# Fitting a nanobody to a greasy patch with a charged rim on a DUF7053 protein

This site poses a mixed chemical problem. A binder has to cover exposed aromatic and aliphatic side chains while finding partners for the charged groups around them, which are costly to strip of water. The target was a DUF7053 domain-containing protein from Nectriaceae, and the binder was a nanobody. All structures and changes in binding described here were computed, not measured.

Target sequence: MRSQYRFFISIPIPNTLPPEIVLNFIQTYTPTLQSNPVIADFTEKPTDINGITSDPFFGPPDNTLRTFEIHEVITLAPGLRKETRWPTVFQCTPHGIRSRANATAGIVVWAEWVVRPRQDSSSAGSPIEAGNTPSTERTLGEEWELYEEVTIEANRLVMPFVSRTSNDVHREICHKVLAEAMKGYVN

Starting nanobody: EVQLVESGGGLVKPGGSLRLSCAASGFTFSNYAMAWFRQAPGKEREFVSAIYDDGSTDYADSVKGRFTISRDNAKNSLYLQMNSLRAEDTAVYYCAAARALSRSGLSIDLPVWGQGTLVTVSS

Modelled complex:
Amino acid sequence: MRSQYRFFISIPIPNTLPPEIVLNFIQTYTPTLQSNPVIADFTEKPTDINGITSDPFFGPPDNTLRTFEIHEVITLAPGLRKETRWPTVFQCTPHGIRSRANATAGIVVWAEWVVRPRQDSSSAGSPIEAGNTPSTERTLGEEWELYEEVTIEANRLVMPFVSRTSNDVHREICHKVLAEAMKGYVN
Amino acid sequence: EVQLVESGGGLVKPGGSLRLSCAASGFTFSNYAMAWFRQAPGKEREFVSAIYDDGSTDYADSVKGRFTISRDNAKNSLYLQMNSLRAEDTAVYYCAAARALSRSGLSIDLPVWGQGTLVTVSS
Repeated sequence: MRSQYRFFISIPIPNTLPPEIVLNFIQTYTPTLQSNPVIADFTEKPTDINGITSDPFFGPPDNTLRTFEIHEVITLAPGLRKETRWPTVFQCTPHGIRSRANATAGIVVWAEWVVRPRQDSSSAGSPIEAGNTPSTERTLGEEWELYEEVTIEANRLVMPFVSRTSNDVHREICHKVLAEAMKGYVN
Repeated sequence: EVQLVESGGGLVKPGGSLRLSCAASGFTFSNYAMAWFRQAPGKEREFVSAIYDDGSTDYADSVKGRFTISRDNAKNSLYLQMNSLRAEDTAVYYCAAARALSRSGLSIDLPVWGQGTLVTVSS
């Protein structure tokens, strides 16, 4: 029996980083792979269109579809390594990207990344008379966020060994993506 | 090769306590995520609790507050303290281990399983 585990990551985009810079950056796809601490390398491969048309997660096939073979090297002991390879498919959306990884042990990960206005900053000038602190609590400077929603599907007996660490790694990736976008912008 | 042997099962009255043990061999115990699962007759195997290599824990809602998972890396042993036992806790309890090959969890081997130990909660 297979099960699903879903989580989301929301990271404020600094005022000094225009949200369209972040959007364009993630829409090149490879920053999300380059910021993943467990990936050793990746190589672009032809996309299996039939595999995409059968998955309702993706939109209609278009020219933004790209597929990468992910190479992961895990050190099991000094001088002993395990290598795995698995595909990830990306597609652009109007405000981000979506991806699917078919990883080891029958694990499937769907991710959608979105650059969007922050949920709690939809109203500038929140009422002050409710005893809040001075203007330093205004959210005008952090009005945008990088949002990622992740759905993992795996066998029920495998899921407890997967789901917890996946959240931590995806949060780390999101932070690194923003840091790299900032570096490219200010240089 | 990873080997896991459970012990400590038995017959207990509702409200009672049991402590399960799982002895592990054939691997570096501290590098593995460890978990307890259980299977009642005629039902699918279900998650009970996990303890990870960093010491953090997780519990199924049905056992939270009553069961405590722990590990002793020096003795290569996993434990489950079961308090306030109920009839619905009756099951074969299995120890499981998986090496978290990467922090993402996307490169894992299938879990290794013990043979199980029977817990019966009956008045």

Numbering is sequential along each chain and follows no antibody scheme. In the starting model, binder Ala33, Ala35, Phe37, Ala98 and Pro111 surrounded target Phe161, while CDR3 lay against target Thr104 and reached target Glu72, Lys82 and Glu172. Each step was compared with the reference, meaning the best design up to that point.

## Step 1: Y52Q + A98V + P111L

Y52Q + A98V + P111L was predicted to bind far worse. Binder Tyr52 had hydrogen-bonded to the backbone of target Pro160 and leaned on target Arg164, while binder Ala98 and Pro111 touched target Phe161. The variant could not be placed reliably, so its new contacts were unknown and no single swap could be blamed.

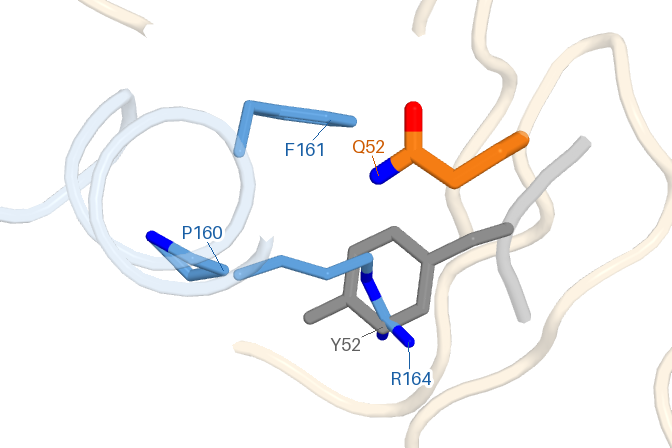
Y52Q near target Pro160, Phe161 and Arg164, with the old side chain gray, the new one orange and the target residues blue. Dashes in these pictures mark polar contacts in a single prediction; the text follows the consensus of the predictions, so the two can differ.

## Step 2: Y52D + G105I + P111H

Y52D + G105I + P111H was expected to reduce affinity greatly. Besides replacing binder Tyr52 and Pro111 again, it put a branched side chain where binder Gly105 had grazed target Ile107, Val162 and Thr165. Crowding there was plausible, but no trustworthy complex emerged to confirm it.

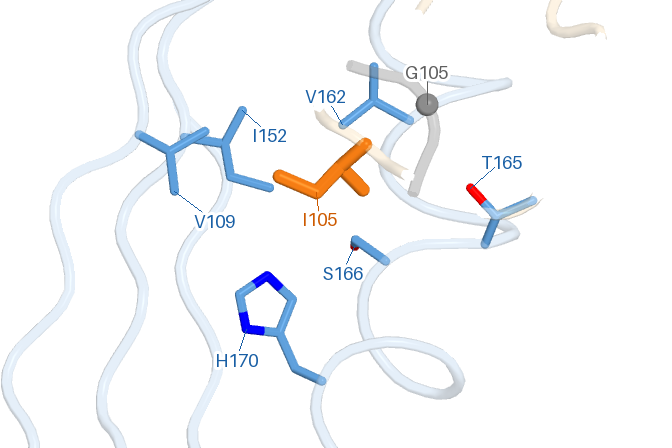
G105I among target Val109, Ile152, Val162, Thr165, Ser166 and His170.

## Step 3: A35F + Y52F + R103V

The predicted effect of A35F + Y52F + R103V was strongly negative. The swaps removed the hydroxyl of binder Tyr52 and the charge that paired binder Arg103 with target Glu172. They also put a ring where the small binder Ala35 had met target Phe161. Any of these could have mattered, and the binding mode was unresolved.

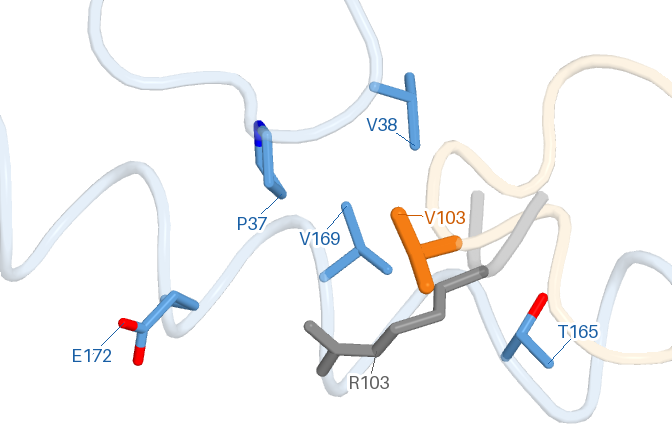
R103V beside target Pro37, Val38, Thr165, Val169 and Glu172.

## Step 4: A35K + R103H

A35K + R103H was predicted to be highly deleterious. Lysine would bring a charge up against target Phe161, and histidine, shorter than arginine and mostly neutral, would be a poor salt-bridge partner for target Glu172. Both points were inferences, as the variant had no dependable placement.

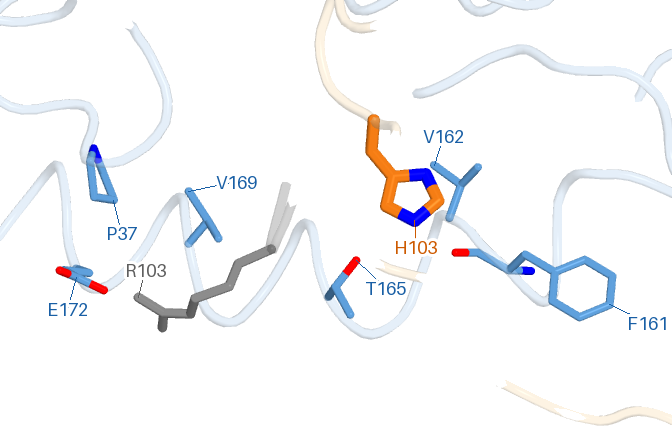
R103H, with the variant laid onto the reference pose, near target Pro37, Thr165, Val169 and Glu172.

## Step 5: A97V + R103Q + L110M

A97V + R103Q + L110M was predicted to bind worse. Binder Ala97 had only brushed target Phe161, as binder Leu110 had target Ala105 and Val158. Glutamine is polar but cannot form the salt bridge to target Glu172, which may have contributed. The new contacts were uncertain.

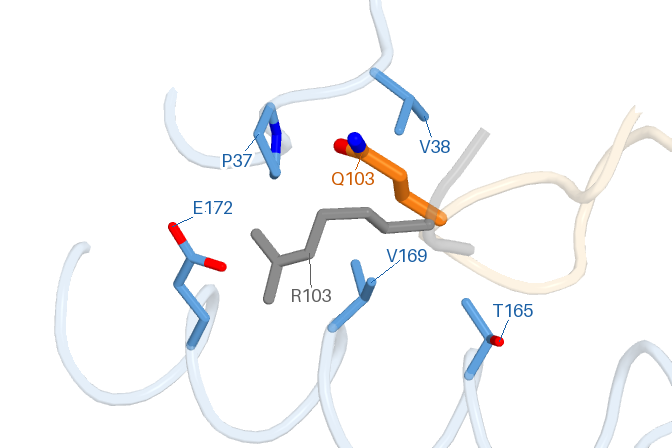
R103Q with target Pro37, Val38, Thr165, Val169 and Glu172.

## Step 6: S56G + A98G + P111D

S56G + A98G + P111D was expected to reduce affinity sharply. The glycines removed the hydroxyl that bonded to target Arg164 and a methyl that touched target Phe161, while aspartate introduced a charge near that ring. No convincing complex was found, but a poorer nonpolar setting for the ring was a reasonable guess.

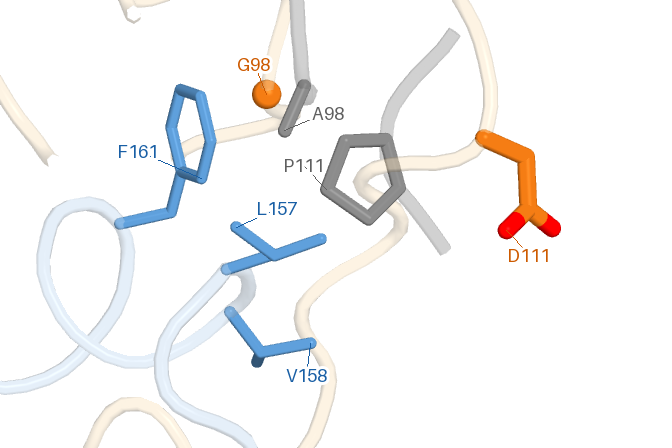
P111D and A98G, with the variant laid onto the reference pose, near target Leu157, Val158 and Phe161.

## Step 7: Y52R + S56Q + S102Y

Y52R + S56Q + S102Y was predicted to bind better, and it became the reference. Binder Arg52 traded the tyrosine's contacts for a salt bridge with target Asp168, and the unchanged binder Asp58 gained one with target Arg164.

The other swaps gave up hydrogen bonds, to target Arg164 and Glu72, leaving binder Gln56 and Tyr102 with only glancing contacts. The new charge pairing may have outweighed those losses, although no swap was tested alone.

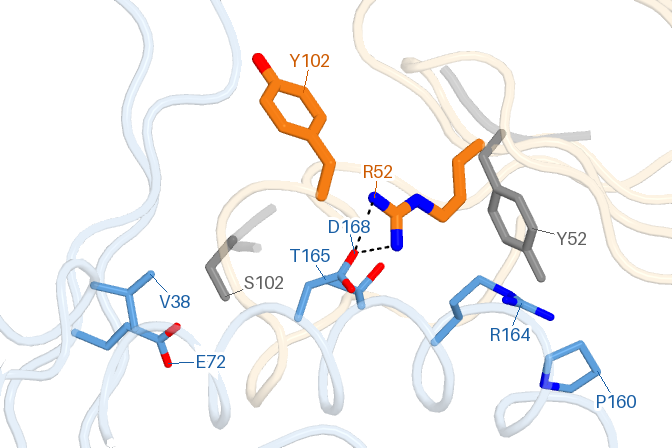
Y52R and S102Y with target Val38, Glu72, Pro160, Arg164, Thr165 and Asp168.

## Step 8: R52Y + A98V + Y102S

R52Y + A98V + Y102S was expected to enhance affinity and was carried forward. The restored binder Tyr52 lay against target Phe161 and Arg164, and binder Ser102 recovered its hydrogen bond to target Glu72. Binder Val98 met target Phe161 as alanine had, but with a larger nonpolar side chain. Binder Gln56 now hydrogen-bonded to target Arg164, and the backbone of binder Arg103 to target Thr165.

The salt bridges gained in step 7 disappeared, as did the contacts of binder Ala33 with target Phe161 and binder Phe37 with target Pro160. The new reference differed from the start only by S56Q + A98V, so that pair carried the predicted gain so far. A98V had also been in step 1, a reminder that a losing combination does not condemn each member.

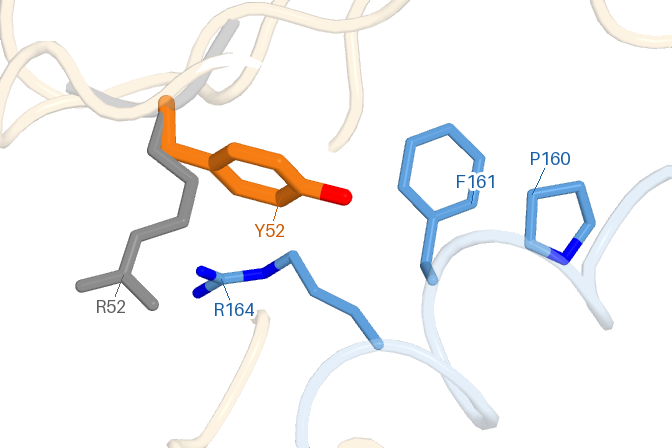
R52Y, with the old binder laid onto the new pose, beside target Pro160, Phe161 and Arg164.

## Step 9: S102Y + I108E

The predicted effect of S102Y + I108E was large and negative. Binder Ile108 had rested against target Val158 and Phe161, an unwelcoming place for a carboxylate, and binder Ser102 had bonded to target Glu72. Since S102Y had been tolerated in step 7, the glutamate was the likelier cause, though there was no reliable structure to inspect.

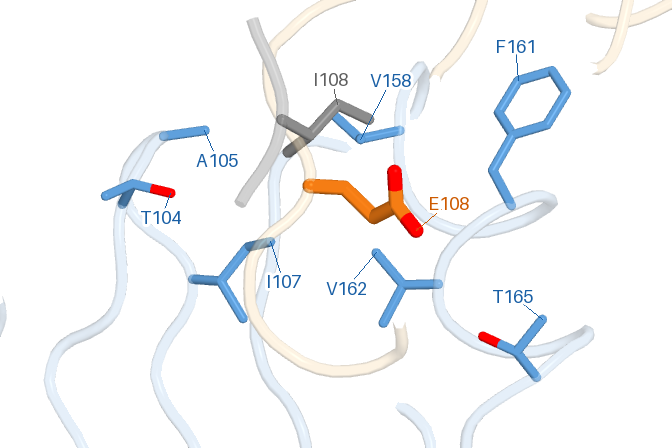
I108E among target Thr104, Ile107, Val158, Phe161 and Val162.

## Step 10: Y52L + V98M + S102K

Y52L + V98M + S102K was predicted to bind much worse. Binder Tyr52 and Val98 had both touched target Phe161, so reshaping them together may have spoiled the fit. Lysine also replaced the short serine bonded to target Glu72. The modelled complex was too uncertain to separate these effects.

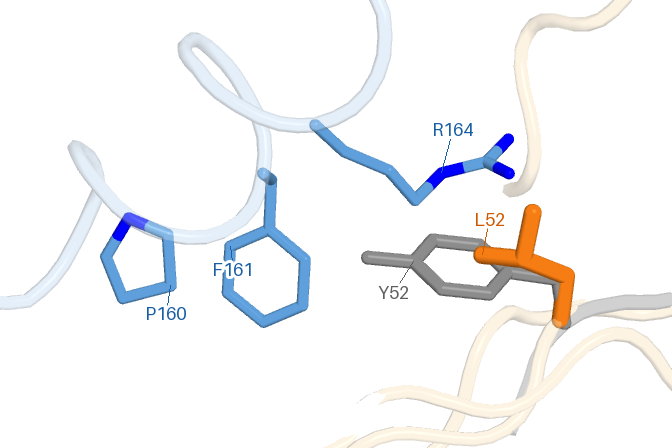
Y52L, with the variant laid onto the reference pose, near target Pro160, Phe161 and Arg164.

## Step 11: N31F + R103L + L106Y

N31F + R103L + L106Y was predicted to be strongly deleterious. Binder Phe31 touched target Ala77 but lacked the asparagine's hydrogen bond to the backbone of target Leu76. Binder Leu103 stayed against target Val38 and lost the links to target Glu172 and Thr165.

Binder Tyr106 reached target Ile152, Val162 and Ser166 and hydrogen-bonded to target His170. However, it gave up the leucine's contacts with target Trp86 and Ala103 and the backbone-to-backbone bond with target Thr104. The new contacts apparently did not repay those lost.

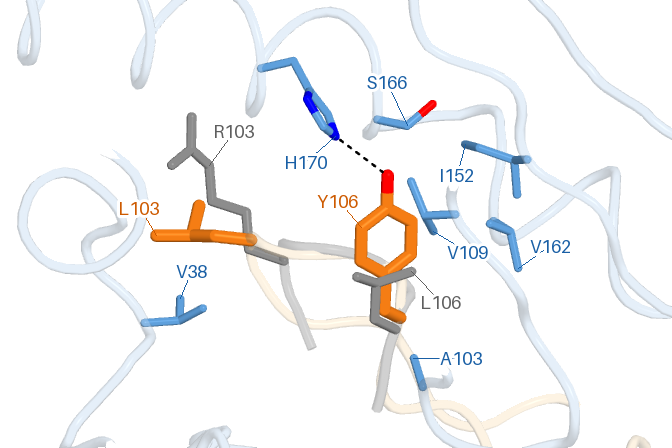
L106Y and R103L with target Val38, Ala103, Val109, Ile152, Val162, Ser166 and His170.

## Step 12: R103Y + G105R + L106N

R103Y + G105R + L106N was expected to reduce affinity severely. It removed the charge facing target Glu172, replaced binder Gly105 with a bulky residue, and put an amide where binder Leu106 had nestled among target Trp86, Ala103 and Val109. Burying a polar group there would probably be costly, but the variant found no credible pose.

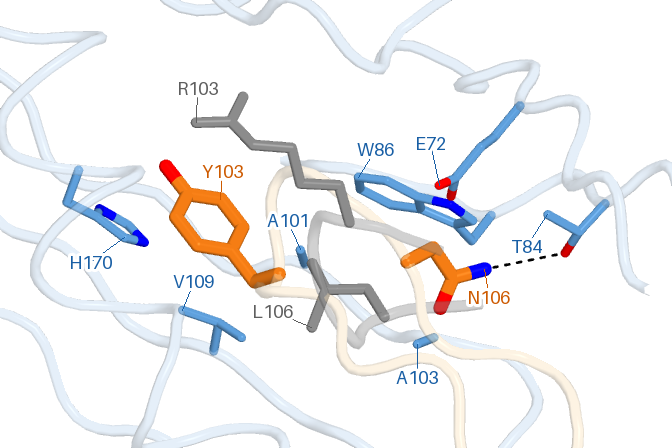
L106N and R103Y with target Glu72, Thr84, Trp86, Ala103, Val109 and His170.

## Step 13: L101I + R103I + P111R

L101I + R103I + P111R was predicted to bind far worse. Binder Leu101 and Pro111 made only light contact in the reference, whereas binder Arg103 held the salt bridge to target Glu172. Losing that pairing, or the proline's restraint on the loop, might explain the result. The new interface could not be determined.

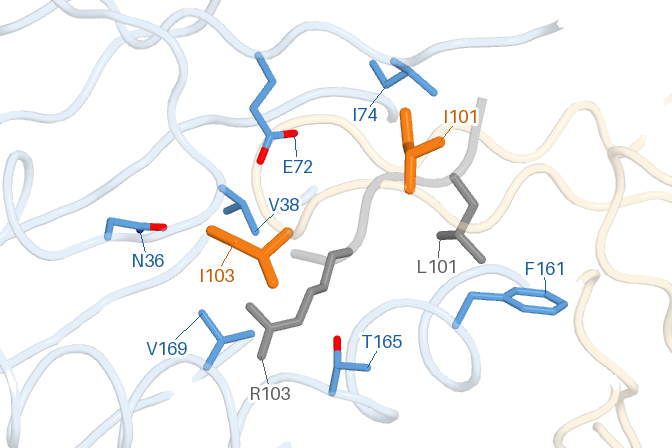
R103I and L101I, with the variant laid onto the reference pose, near target Val38, Glu72, Ile74, Phe161 and Val169.

## Step 14: S104Y + I108L

For S104Y + I108L, the predicted effect was strongly negative. Binder Tyr104 spread over target Pro37, Val38 and Val169 but lost the serine's hydrogen bond to target Glu72. Binder Leu108 kept its hold on target Thr104 and Val158 while exchanging target Phe161 for Ile107.

The nanobody also shifted, separating binder Ser102 from target Glu72 and binder Leu106 from target Ala103. Despite some added contacts elsewhere, this stretch of CDR3 seemed sensitive to side-chain shape.

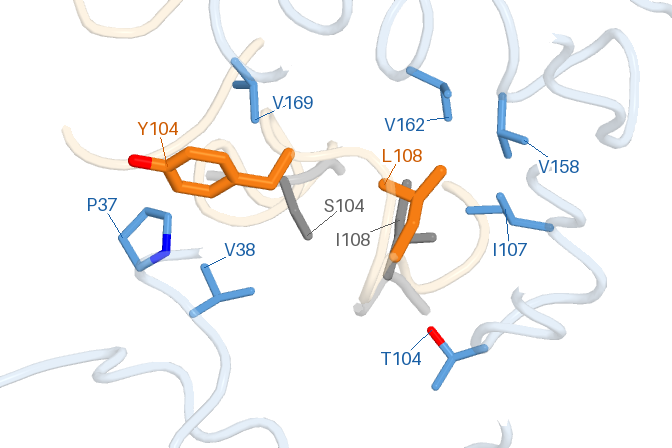
S104Y and I108L with target Pro37, Val38, Thr104, Ile107, Val158 and Val169.

## Step 15: A100E + S104W + S107Y

A100E + S104W + S107Y was predicted to be highly deleterious. Binder Glu100 formed a salt bridge with target Arg164, and both new rings found target surface, including Pro37 and Val38 for the tryptophan and Ile74 and Lys82 for the tyrosine. Yet the serines' hydrogen bonds to target Glu72 and Thr84 were gone, and binder Leu106 lost its backbone bonds to target Thr104. The added bulk probably prised the loop from its seat.

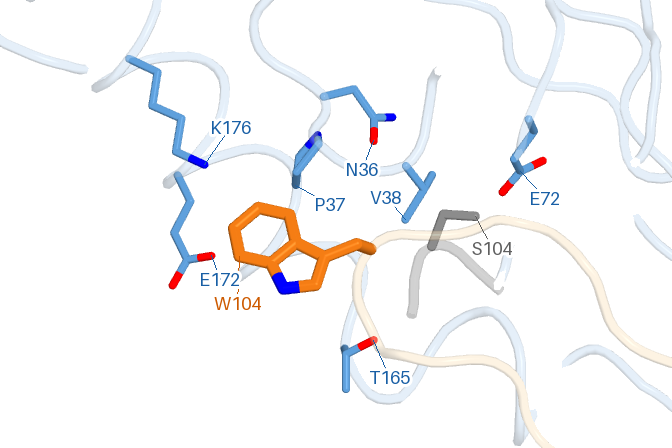
S104W beside target Pro37, Val38, Glu72 and Glu172.

## Step 16: R99A + A100P

R99A + A100P was expected to enhance affinity, and both swaps were kept. Previously, binder Arg99 had leaned on target Leu76 and binder Ala100 on target Lys82. Afterwards, binder Ala99 made no lasting contact and binder Pro100 took over at target Leu76. Proline offers a nonpolar ring and may have stiffened the loop, but the contacts alone did not explain the gain or divide the credit.

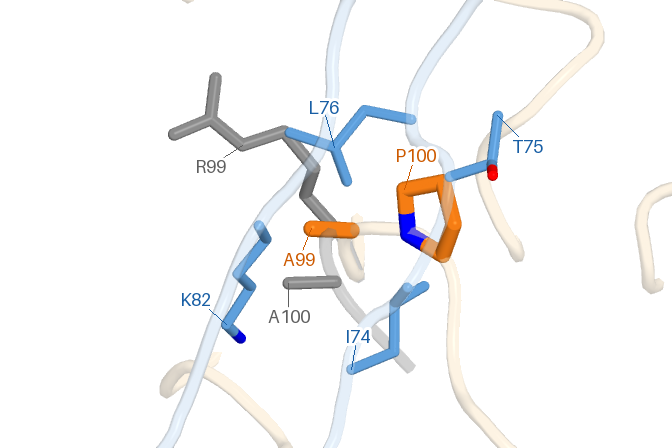
A100P and R99A with target Ile74, Thr75, Leu76 and Lys82.

## The resulting design

The best design overall came from step 16. It carried S56Q + A98V + R99A + A100P, had a confidently modelled interface, and was predicted to bind far better than the start.

Final nanobody: EVQLVESGGGLVKPGGSLRLSCAASGFTFSNYAMAWFRQAPGKEREFVSAIYDDGQTDYADSVKGRFTISRDNAKNSLYLQMNSLRAEDTAVYYCAAVAPLSRSGLSIDLPVWGQGTLVTVSS

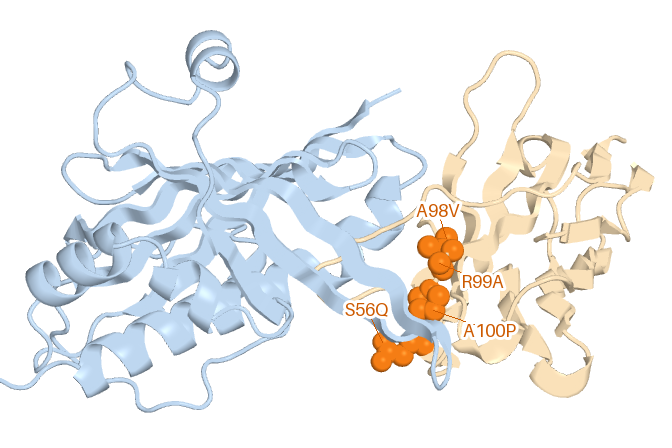
The whole final complex, with the target pale blue, the binder pale orange and the side chains that differ from the start as orange spheres.

## What this target wants from a binder

The predictions favored a nonpolar cradle for target Phe161, built from binder Ala35, Phe37, Tyr52, Val98 and Ile108, with framework Phe47 and Trp113 covering target Pro160 and Leu157. In CDR3, they favored binder Leu106 against target Trp86, Ala103 and Val109, with its backbone paired to target Thr104. Near target Leu76, they preferred binder Ala99 and Pro100, tested only together.

Around this core, the favored design used small hydroxyl side chains at binder positions 102, 104 and 107 for target Glu72, and binder Gln56 for target Arg164. Binder Arg103, Asp109 and Glu44 paired with target Glu172, Lys82 and Arg156, respectively, although the two binder acids were never varied.

The predictions argued against charges near target Phe161, large rings in place of binder Ser104 or Ser107, and replacing binder Arg103, Gly105, Leu106, Ile108 or Pro111. Because every step combined swaps, these are patterns across variants rather than verdicts on single residues.